Designing a nanobody against the protein secretion chaperonin CsaA

Target, CsaA from Pseudomonadota: MMSCYPDTISWDDFEKIDLRVGIIRSVERNEKARKPAYLLKIDLGDRGEKISSAQITDKYTQDDLIGMQVLCVCNLRPKLVAGVKSEVLVTGIYDDQHHVVLATFNHALKPGSRLR

Starting nanobody, numbered sequentially along the chain: QVQLVESGGGLVQAGGSLRLSCAASGRDDRINVMGWFRQAPGKEREFVAAIFLSSGKTYYADSVKGRFTISRDNAKNTVYLQMNSLKPEDTAVYYCAAGWAGPRQAGLPTLYPYWGQGTQVTVSS

Backbone model:
């Protein structure tokens, strides 16, 4: 019987992923994108402000997002998305309607703090 | 470092009004929301109202809607709570708070790292 689950990883493998708290500082529509998307400017503290292109328009207005804490992957290669350099990945989970729900935190955290 | 100082509390008869002020000093660019919370003896701290600094949008606990108004004077870096039609149930220590949150979580006290010392409001029958 073949496993439906991914293989077990080591702690060292987990530590390779640079996951950090960011605060969304501004939100704009990505006018060049074919699918609805936002351009997010995310404060990562000492690492500065980073841009993410995110297809999260189904559940979030621009006002919903400003000031929200998000969990970001910070060490992926940057990706060009409709002419914009997307530098970090904002993480989330698809709900039953296949809309993204963002990972967030229920306590105020220092931007740039690393997930352990 | 941000410091918050509340003022305007006191004793008032039921049906009366008070205006609370919260003067903010210092700076933290992460702050996007200021709010009012209250705590009666033996109860947990309860959300009252919040104002988002960029949009100006306001949010209220159901128990105060239509009676309380939160507002802000950007020039003086001061947030106000106008409390009208006061009831004995509004008796509490009122705290000003500042933090960073999305609108759906503005009522969570754990998202506010900065708090004032509180001002007592007592509403008599």
């Amino acid at each position: 019987m073949m496993s439906c689950y991914p293989d077990t990883i080591s702690w060292d493998d987990f530590e390779k992923i640079d996951l950090r708290v960011g605060i969304i500082r501004s939100v704009e529509r990505n006018e060049k994108a074919r699918k609805p998307a936002y351009l997010l400017k995310i404060d990562l503290g000492d690492r500065g402000e980073k841009i993410s292109s995110a297809q999260i328009t189904d559940k979030y207005t621009q006002d919903d997002l400003i000031g929200m804490q998000v969990l970001c992957v910070c060490n992926l290669r940057p990706k060009l998305v409709a002419g914009v350099k997307s530098e970090v990945l904002v993480t989330g989970i698809y709900d039953d309607q296949h809309h993204v729900v963002l990972a967030t935190f229920n306590h105020a955290l220092k931007p740039g703090s690393r997930l352990r | 470092q941000v410091q918050l100082v509340e003022s305007g509390g006191g004793l008032v008869q039921a049906g009366g009004s008070l205006r609370l002020s919260c003067a903010a000093s210092g700076r933290d660019d992460r702050i996007n929301v200021m709010g009012w919370f209250r705590q009666a003896p033996g109860k947990e701290r309860e959300f009252v109202a919040a104002i988002f600094l960029s949009s100006g949008k306001t949010y209220y606990a159901d128990s105060v809607k239509g009676r309380f108004t939160i507002s802000r004077d950007n020039a003086k870096n001061t947030v106000y709570l106008q409390m009208n039609s006061l009831k004995p149930e509004d008796t509490a220590v009122y705290y000003c708070a500042a933090g960073w949150a999305g609108p759906r979580q503005a009522g969570l006290p754990t998202l506010y790292p900065y708090w004032g010392q509180g001002t007592q409001v007592t509403v008599s029958s």

Nothing here is measured in an assay: all structures and effects on binding are model predictions.

1. Problem: What does A101I in the binder's CDR3 do? Solution: The modelled interaction gets weaker, so the starting design remains the parent, the best so far. A101 only grazes target I66, G67 and M68, and the variant cannot be placed reliably. There may be too little room for a branched side chain.

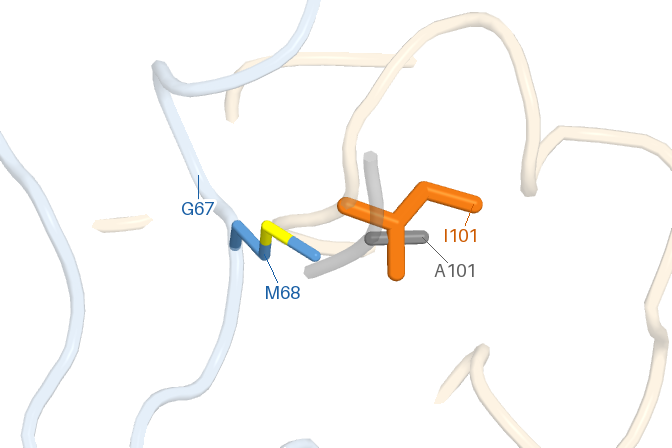
A101I beside target G67 and M68, with the old side chain gray, the new one orange and target residues blue. Here and below, any dashes link polar atoms that lie close in one sampled model; the description keeps to bonds found in a majority of the models.

2. Problem: How does P113L in CDR3 fare? Solution: It is predicted to be damaging. P113 rests against target A108, whereas the leucine design has no dependable binding geometry. Proline's rigid ring may help shape this end of the loop.

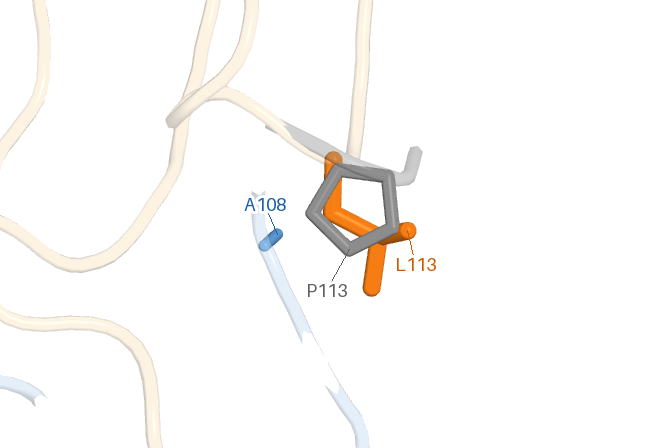
P113L beside target A108.

3. Problem: What follows from pairing W100R and T110S in CDR3? Solution: The pair is computed to be unfavorable. In the parent, W100 lies against target I23, Q69 and A108, while T110 touches target H107 and hydrogen-bonds to the backbone of N106 and A108. The variant's placement is uncertain, and neither substitution can be blamed alone.

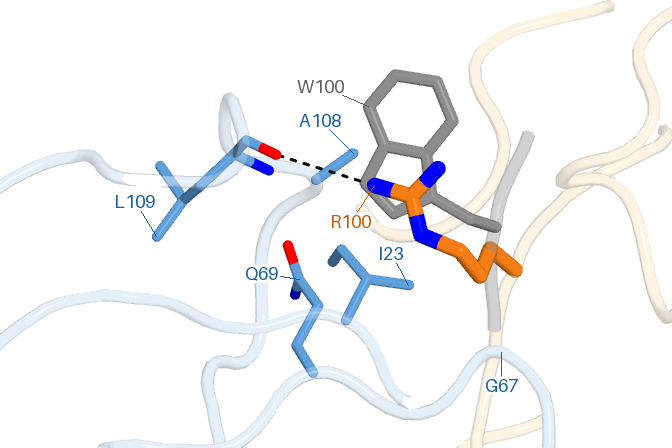
W100R with target I23, G67, Q69, A108 and L109.

4. Problem: What about T110H alone? Solution: This design is a poorer predicted binder. No trustworthy arrangement emerges, but a bulky ring plausibly fits less well than threonine along target N106 to A108, where the two backbones meet.

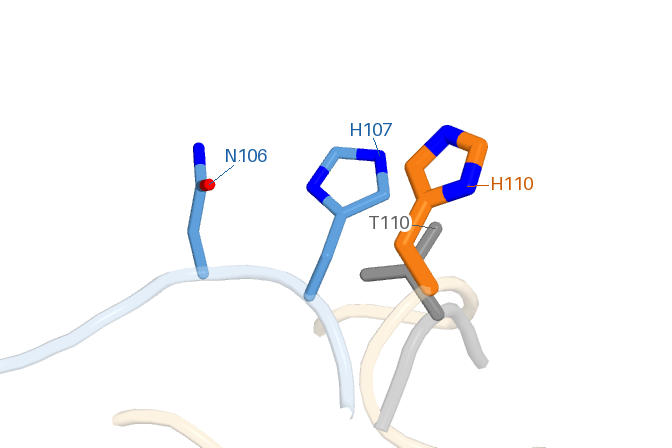
T110H beside target N106 and H107.

5. Problem: What is the effect of W100T? Solution: It is predicted to be tolerated, without gain, and the parent stays. Threonine keeps the contact with target Q69 but gives up I23 and A108. Elsewhere, binder R30 gains a hydrogen bond to the target's L109 backbone, and binder K57 loses its salt bridge to target D63. The large aromatic ring appears dispensable.

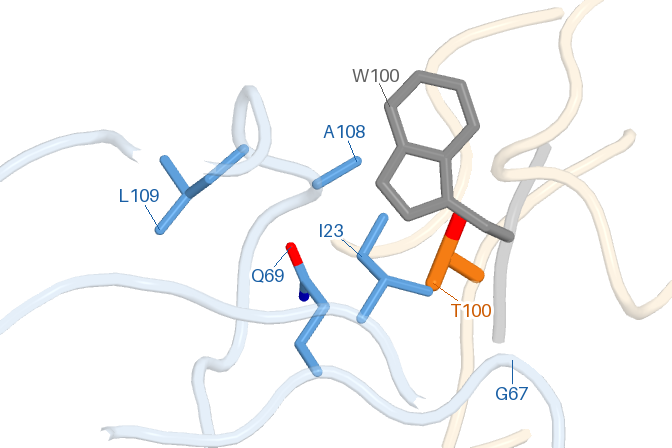
W100T with target I23, G67, Q69, A108 and L109.

6. Problem: How do F52L in CDR2 and P103A in CDR3 act together? Solution: The modelled interaction gets much stronger, and this design becomes the parent. F52 has no stable target contact, but L52 packs against target D63, as binder K57 now does too. P103 leans on target D63 and D64, while A103 touches D63 and forms a backbone-to-backbone hydrogen bond with it. Replacing proline frees a backbone NH, which may explain that bond, though the two substitutions' contributions cannot be separated.

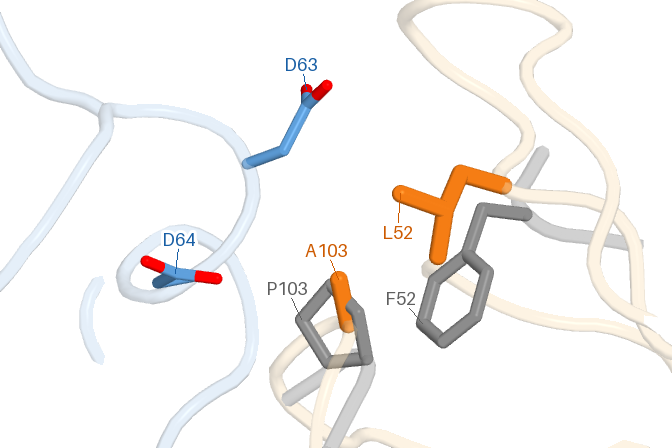
P103A and F52L beside target D63 and D64.

7. Problem: What happens with K57S in CDR2? Solution: It is predicted to stabilize the complex and is carried forward. Lysine's packing and salt bridge with target D63 give way to a serine hydrogen bond. Further hydrogen bonds appear from binder Y59 to target D63, binder W100 to target Q69, and binder Q105 to the target's F105 backbone. A short hydroxyl side chain may let neighboring donors gather around the carboxylate.

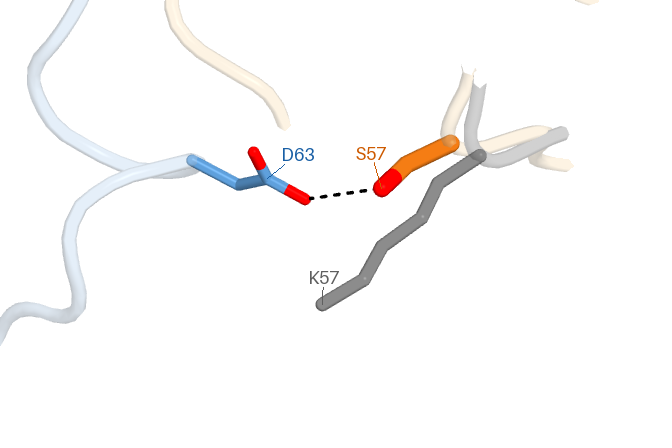
K57S beside target D63.

8. Problem: What do Q105G and L111M in CDR3 bring? Solution: Predicted binding is about unchanged, and neither is kept. Glycine loses the hydrogen bond to target F105, while methionine covers target N106 and H107 as leucine does. Binder W100 switches its hydrogen bond from target Q69 to the L109 backbone, and binder R104 gains packing with target Y60, perhaps offsetting the loss.

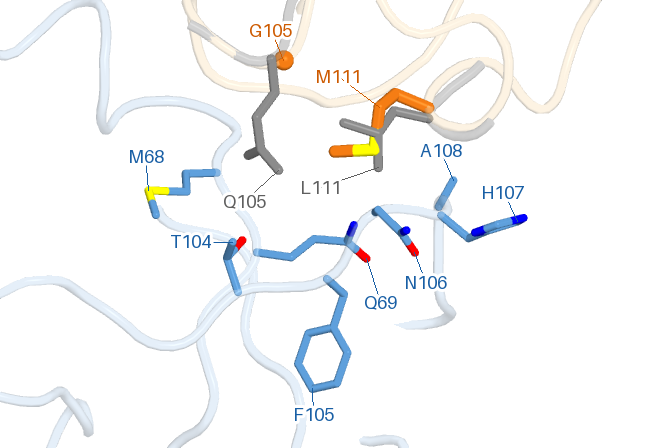
L111M and Q105G with target M68, Q69 and T104 through A108.

9. Problem: How does A101G compare with the parent? Solution: It is a far poorer predicted binder. In this parent, A101 shares a backbone hydrogen bond with target G67, but glycine merely brushes I66 and G67. Binder N32 also loses target G67 and binder Q105 loses target F105, despite new packing elsewhere on target I66 and Y60. Glycine may loosen a loop that alanine steadies without isoleucine's bulk.

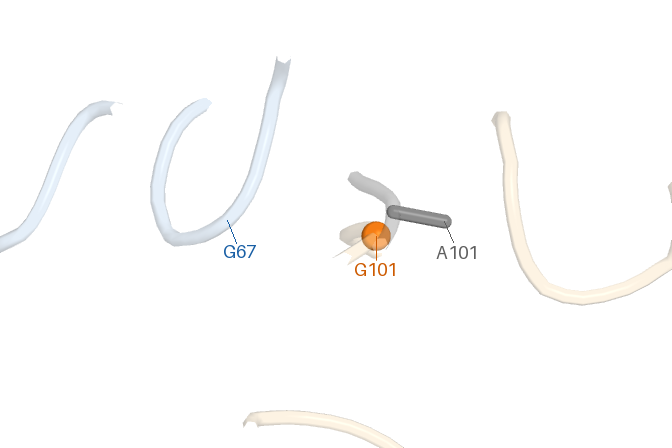
A101G beside target G67.

10. Problem: What results from S57R in CDR2 with L108F in CDR3? Solution: Together they are predicted to destabilize the complex. Arginine forms a salt bridge with target D63, but the hydrogen bonds from binder Y59, W100 and Q105 disappear, and phenylalanine loses leucine's contact with target N106. Those bonds are also absent with K57, suggesting that a long cation disturbs them, although L108F may contribute.

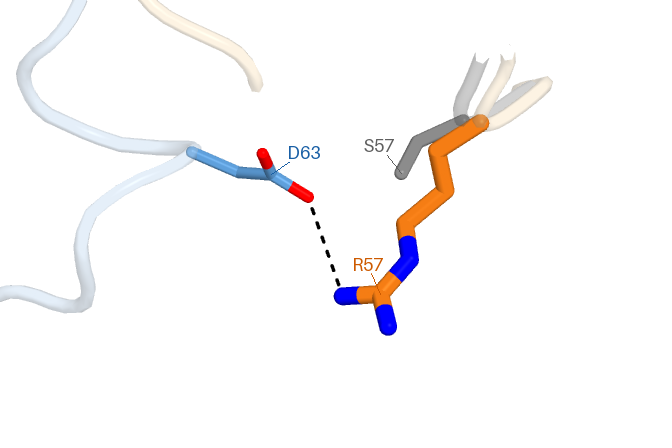
S57R beside target D63.

11. Problem: How do L52Y and S54T in CDR2 fare? Solution: The modelled interaction gets weaker. L52 packs against target D63 and S54 skims target I66, but neither replacement holds a lasting contact. Binder S55 and Y59 lose their hydrogen bonds to D63, and binder N32 leaves target G67. Like phenylalanine, tyrosine may be too bulky at 52, though its effect is not isolated.

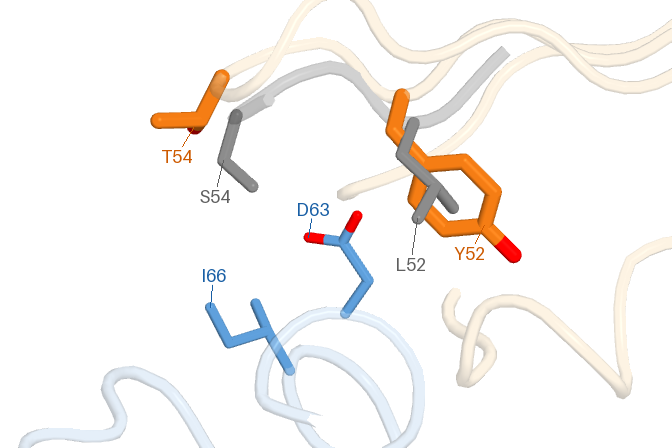
L52Y and S54T with target D63 and I66.

12. Problem: What comes of A101Y with R104Q in CDR3? Solution: The pair is predicted to be severely damaging. In the parent, A101 bonds to target G67, while R104 packs and forms a salt bridge with target D64 and hydrogen-bonds to the K59 backbone. The variant has no reliable docked structure. Crowding at 101 would agree with design 1, but losing arginine could also matter.

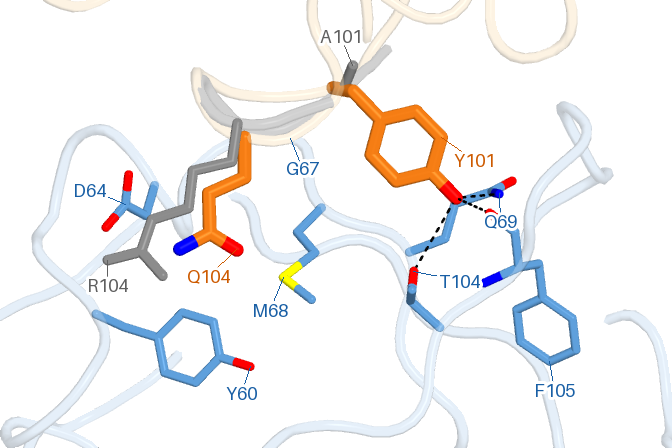
A101Y and R104Q with target residues including Y60, D64, G67 and M68.

13. Problem: What does R104H do alone? Solution: It is computed to be about neutral, so arginine stays. Histidine packs against target D64 and hydrogen-bonds to it, while the salt bridge, the bond to target K59 and binder Q105's bond to target F105 are lost. A hydrogen-bonding partner for D64 seems sufficient.

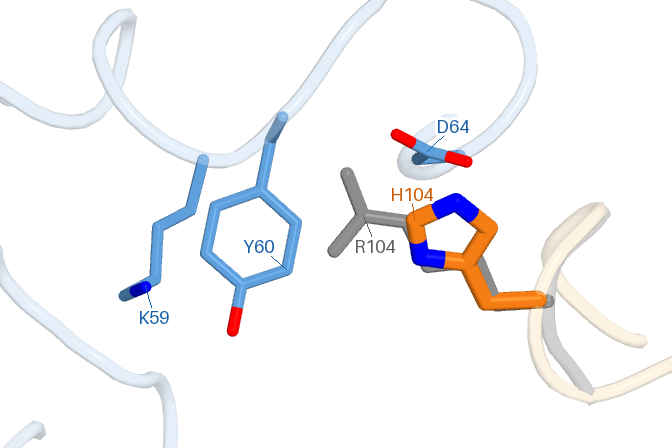
R104H with target K59, Y60 and D64.

14. Problem: What is the outcome of S57A with T110D? Solution: The combination is computed to be unfavorable. Lacking a hydroxyl, A57 hardly reaches target D63. D110 keeps the packing on target H107 and the backbone bond with A108, but hydrogen-bonds to H107 instead of the N106 backbone. Either change could account for the decline.

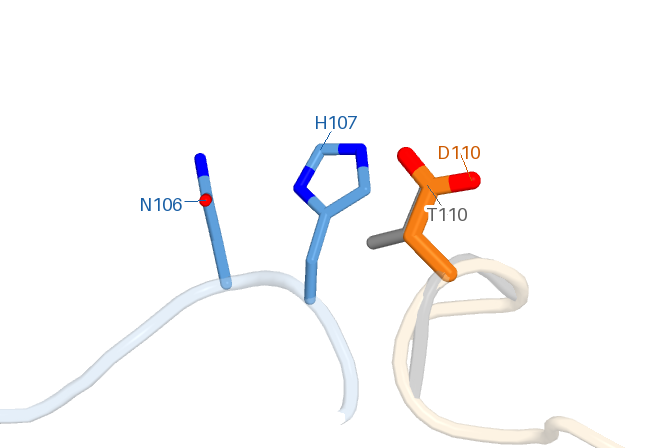
T110D beside target N106 and H107.

15. Problem: How does R30S in CDR1 combine with A101I? Solution: The modelled interaction gets much weaker. The parent's R30 lies across target I23, R25 and P111, with its backbone bonded to R25, and A101 pairs with target G67. The new contacts cannot be established. A101I is already unfavorable in design 1, on an earlier parent, so the share due to R30S is unknown.

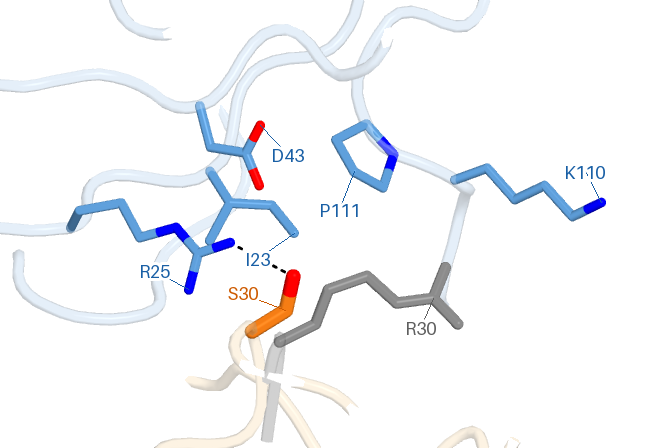
R30S with target I23, R25, D43, K110 and P111.

16. Problem: What does S54I in CDR2 change? Solution: It is predicted to be tolerated but offers no advantage, and is not kept. Serine lightly touches target I66, and isoleucine only skirts target R25 and I66. The position seems too peripheral for added hydrophobic surface to count.

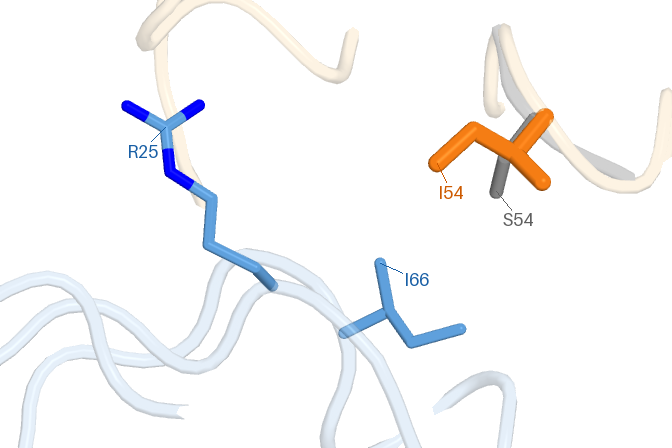
S54I beside target R25 and I66.

17. Problem: What happens with D29T in CDR1 and R104D in CDR3? Solution: The design is a poorer predicted binder. T29 loses the hydrogen bond that D29's backbone makes with target R25. D104 gives up arginine's contacts and puts a negative charge near target D64, and binder Q105 loses its bond to target F105. Repulsion is a plausible cause, though D29T may share the cost.

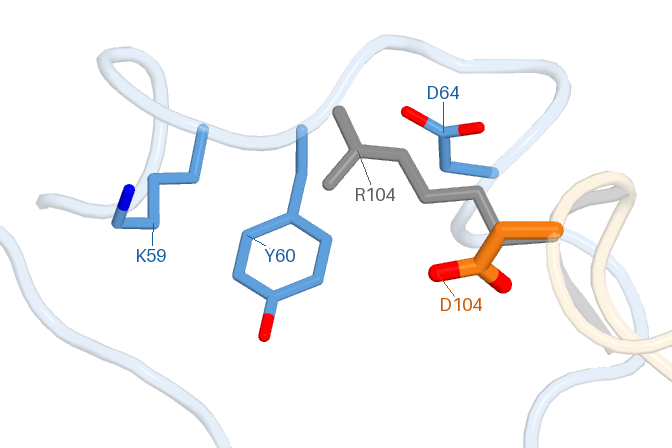
R104D with target K59, Y60 and D64.

The best overall is design 7, carrying F52L, K57S and P103A. It is a far better predicted binder than the start, with moderate confidence in its modelled interface.

Final sequence: QVQLVESGGGLVQAGGSLRLSCAASGRDDRINVMGWFRQAPGKEREFVAAILLSSGSTYYADSVKGRFTISRDNAKNTVYLQMNSLKPEDTAVYYCAAGWAGARQAGLPTLYPYWGQGTQVTVSS

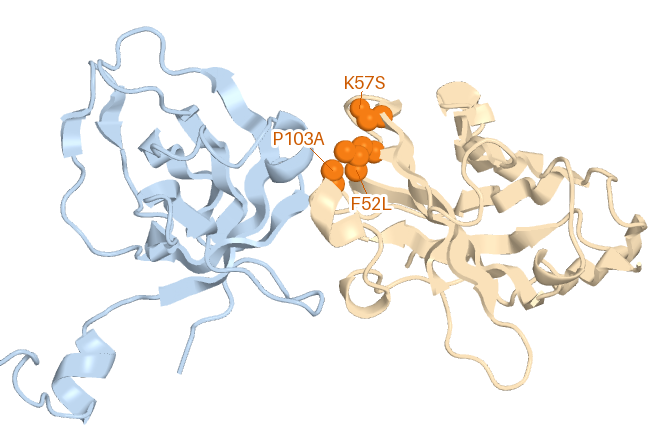
The final complex, with the target pale blue, the binder pale orange and the side chains from F52L, K57S and P103A as orange spheres.

Around target D63, the predictions favor hydroxyl donors at binder 55, 57 and 59, together with L52 and A103, whose benefit is seen only as a pair. Target D64 suits arginine or histidine at binder 104. Beside target G67, binder 101 does best as alanine, apparently balancing small size against backbone order.

The favored design also keeps binder L108, T110, L111 and P113 along target N106 to A108, binder D29 and R30 at target R25, and binder N32 at target I66 and G67. Binder positions 54, 100, 105 and 111 each tolerate some change. The predictions argue against glycine or bulk at 101, lysine at 57, histidine at 110 and leucine at 113. Less firmly, because the evidence comes from paired substitutions, they disfavor aromatic rings at 52, arginine at 57 and an acid at 104 facing target D64.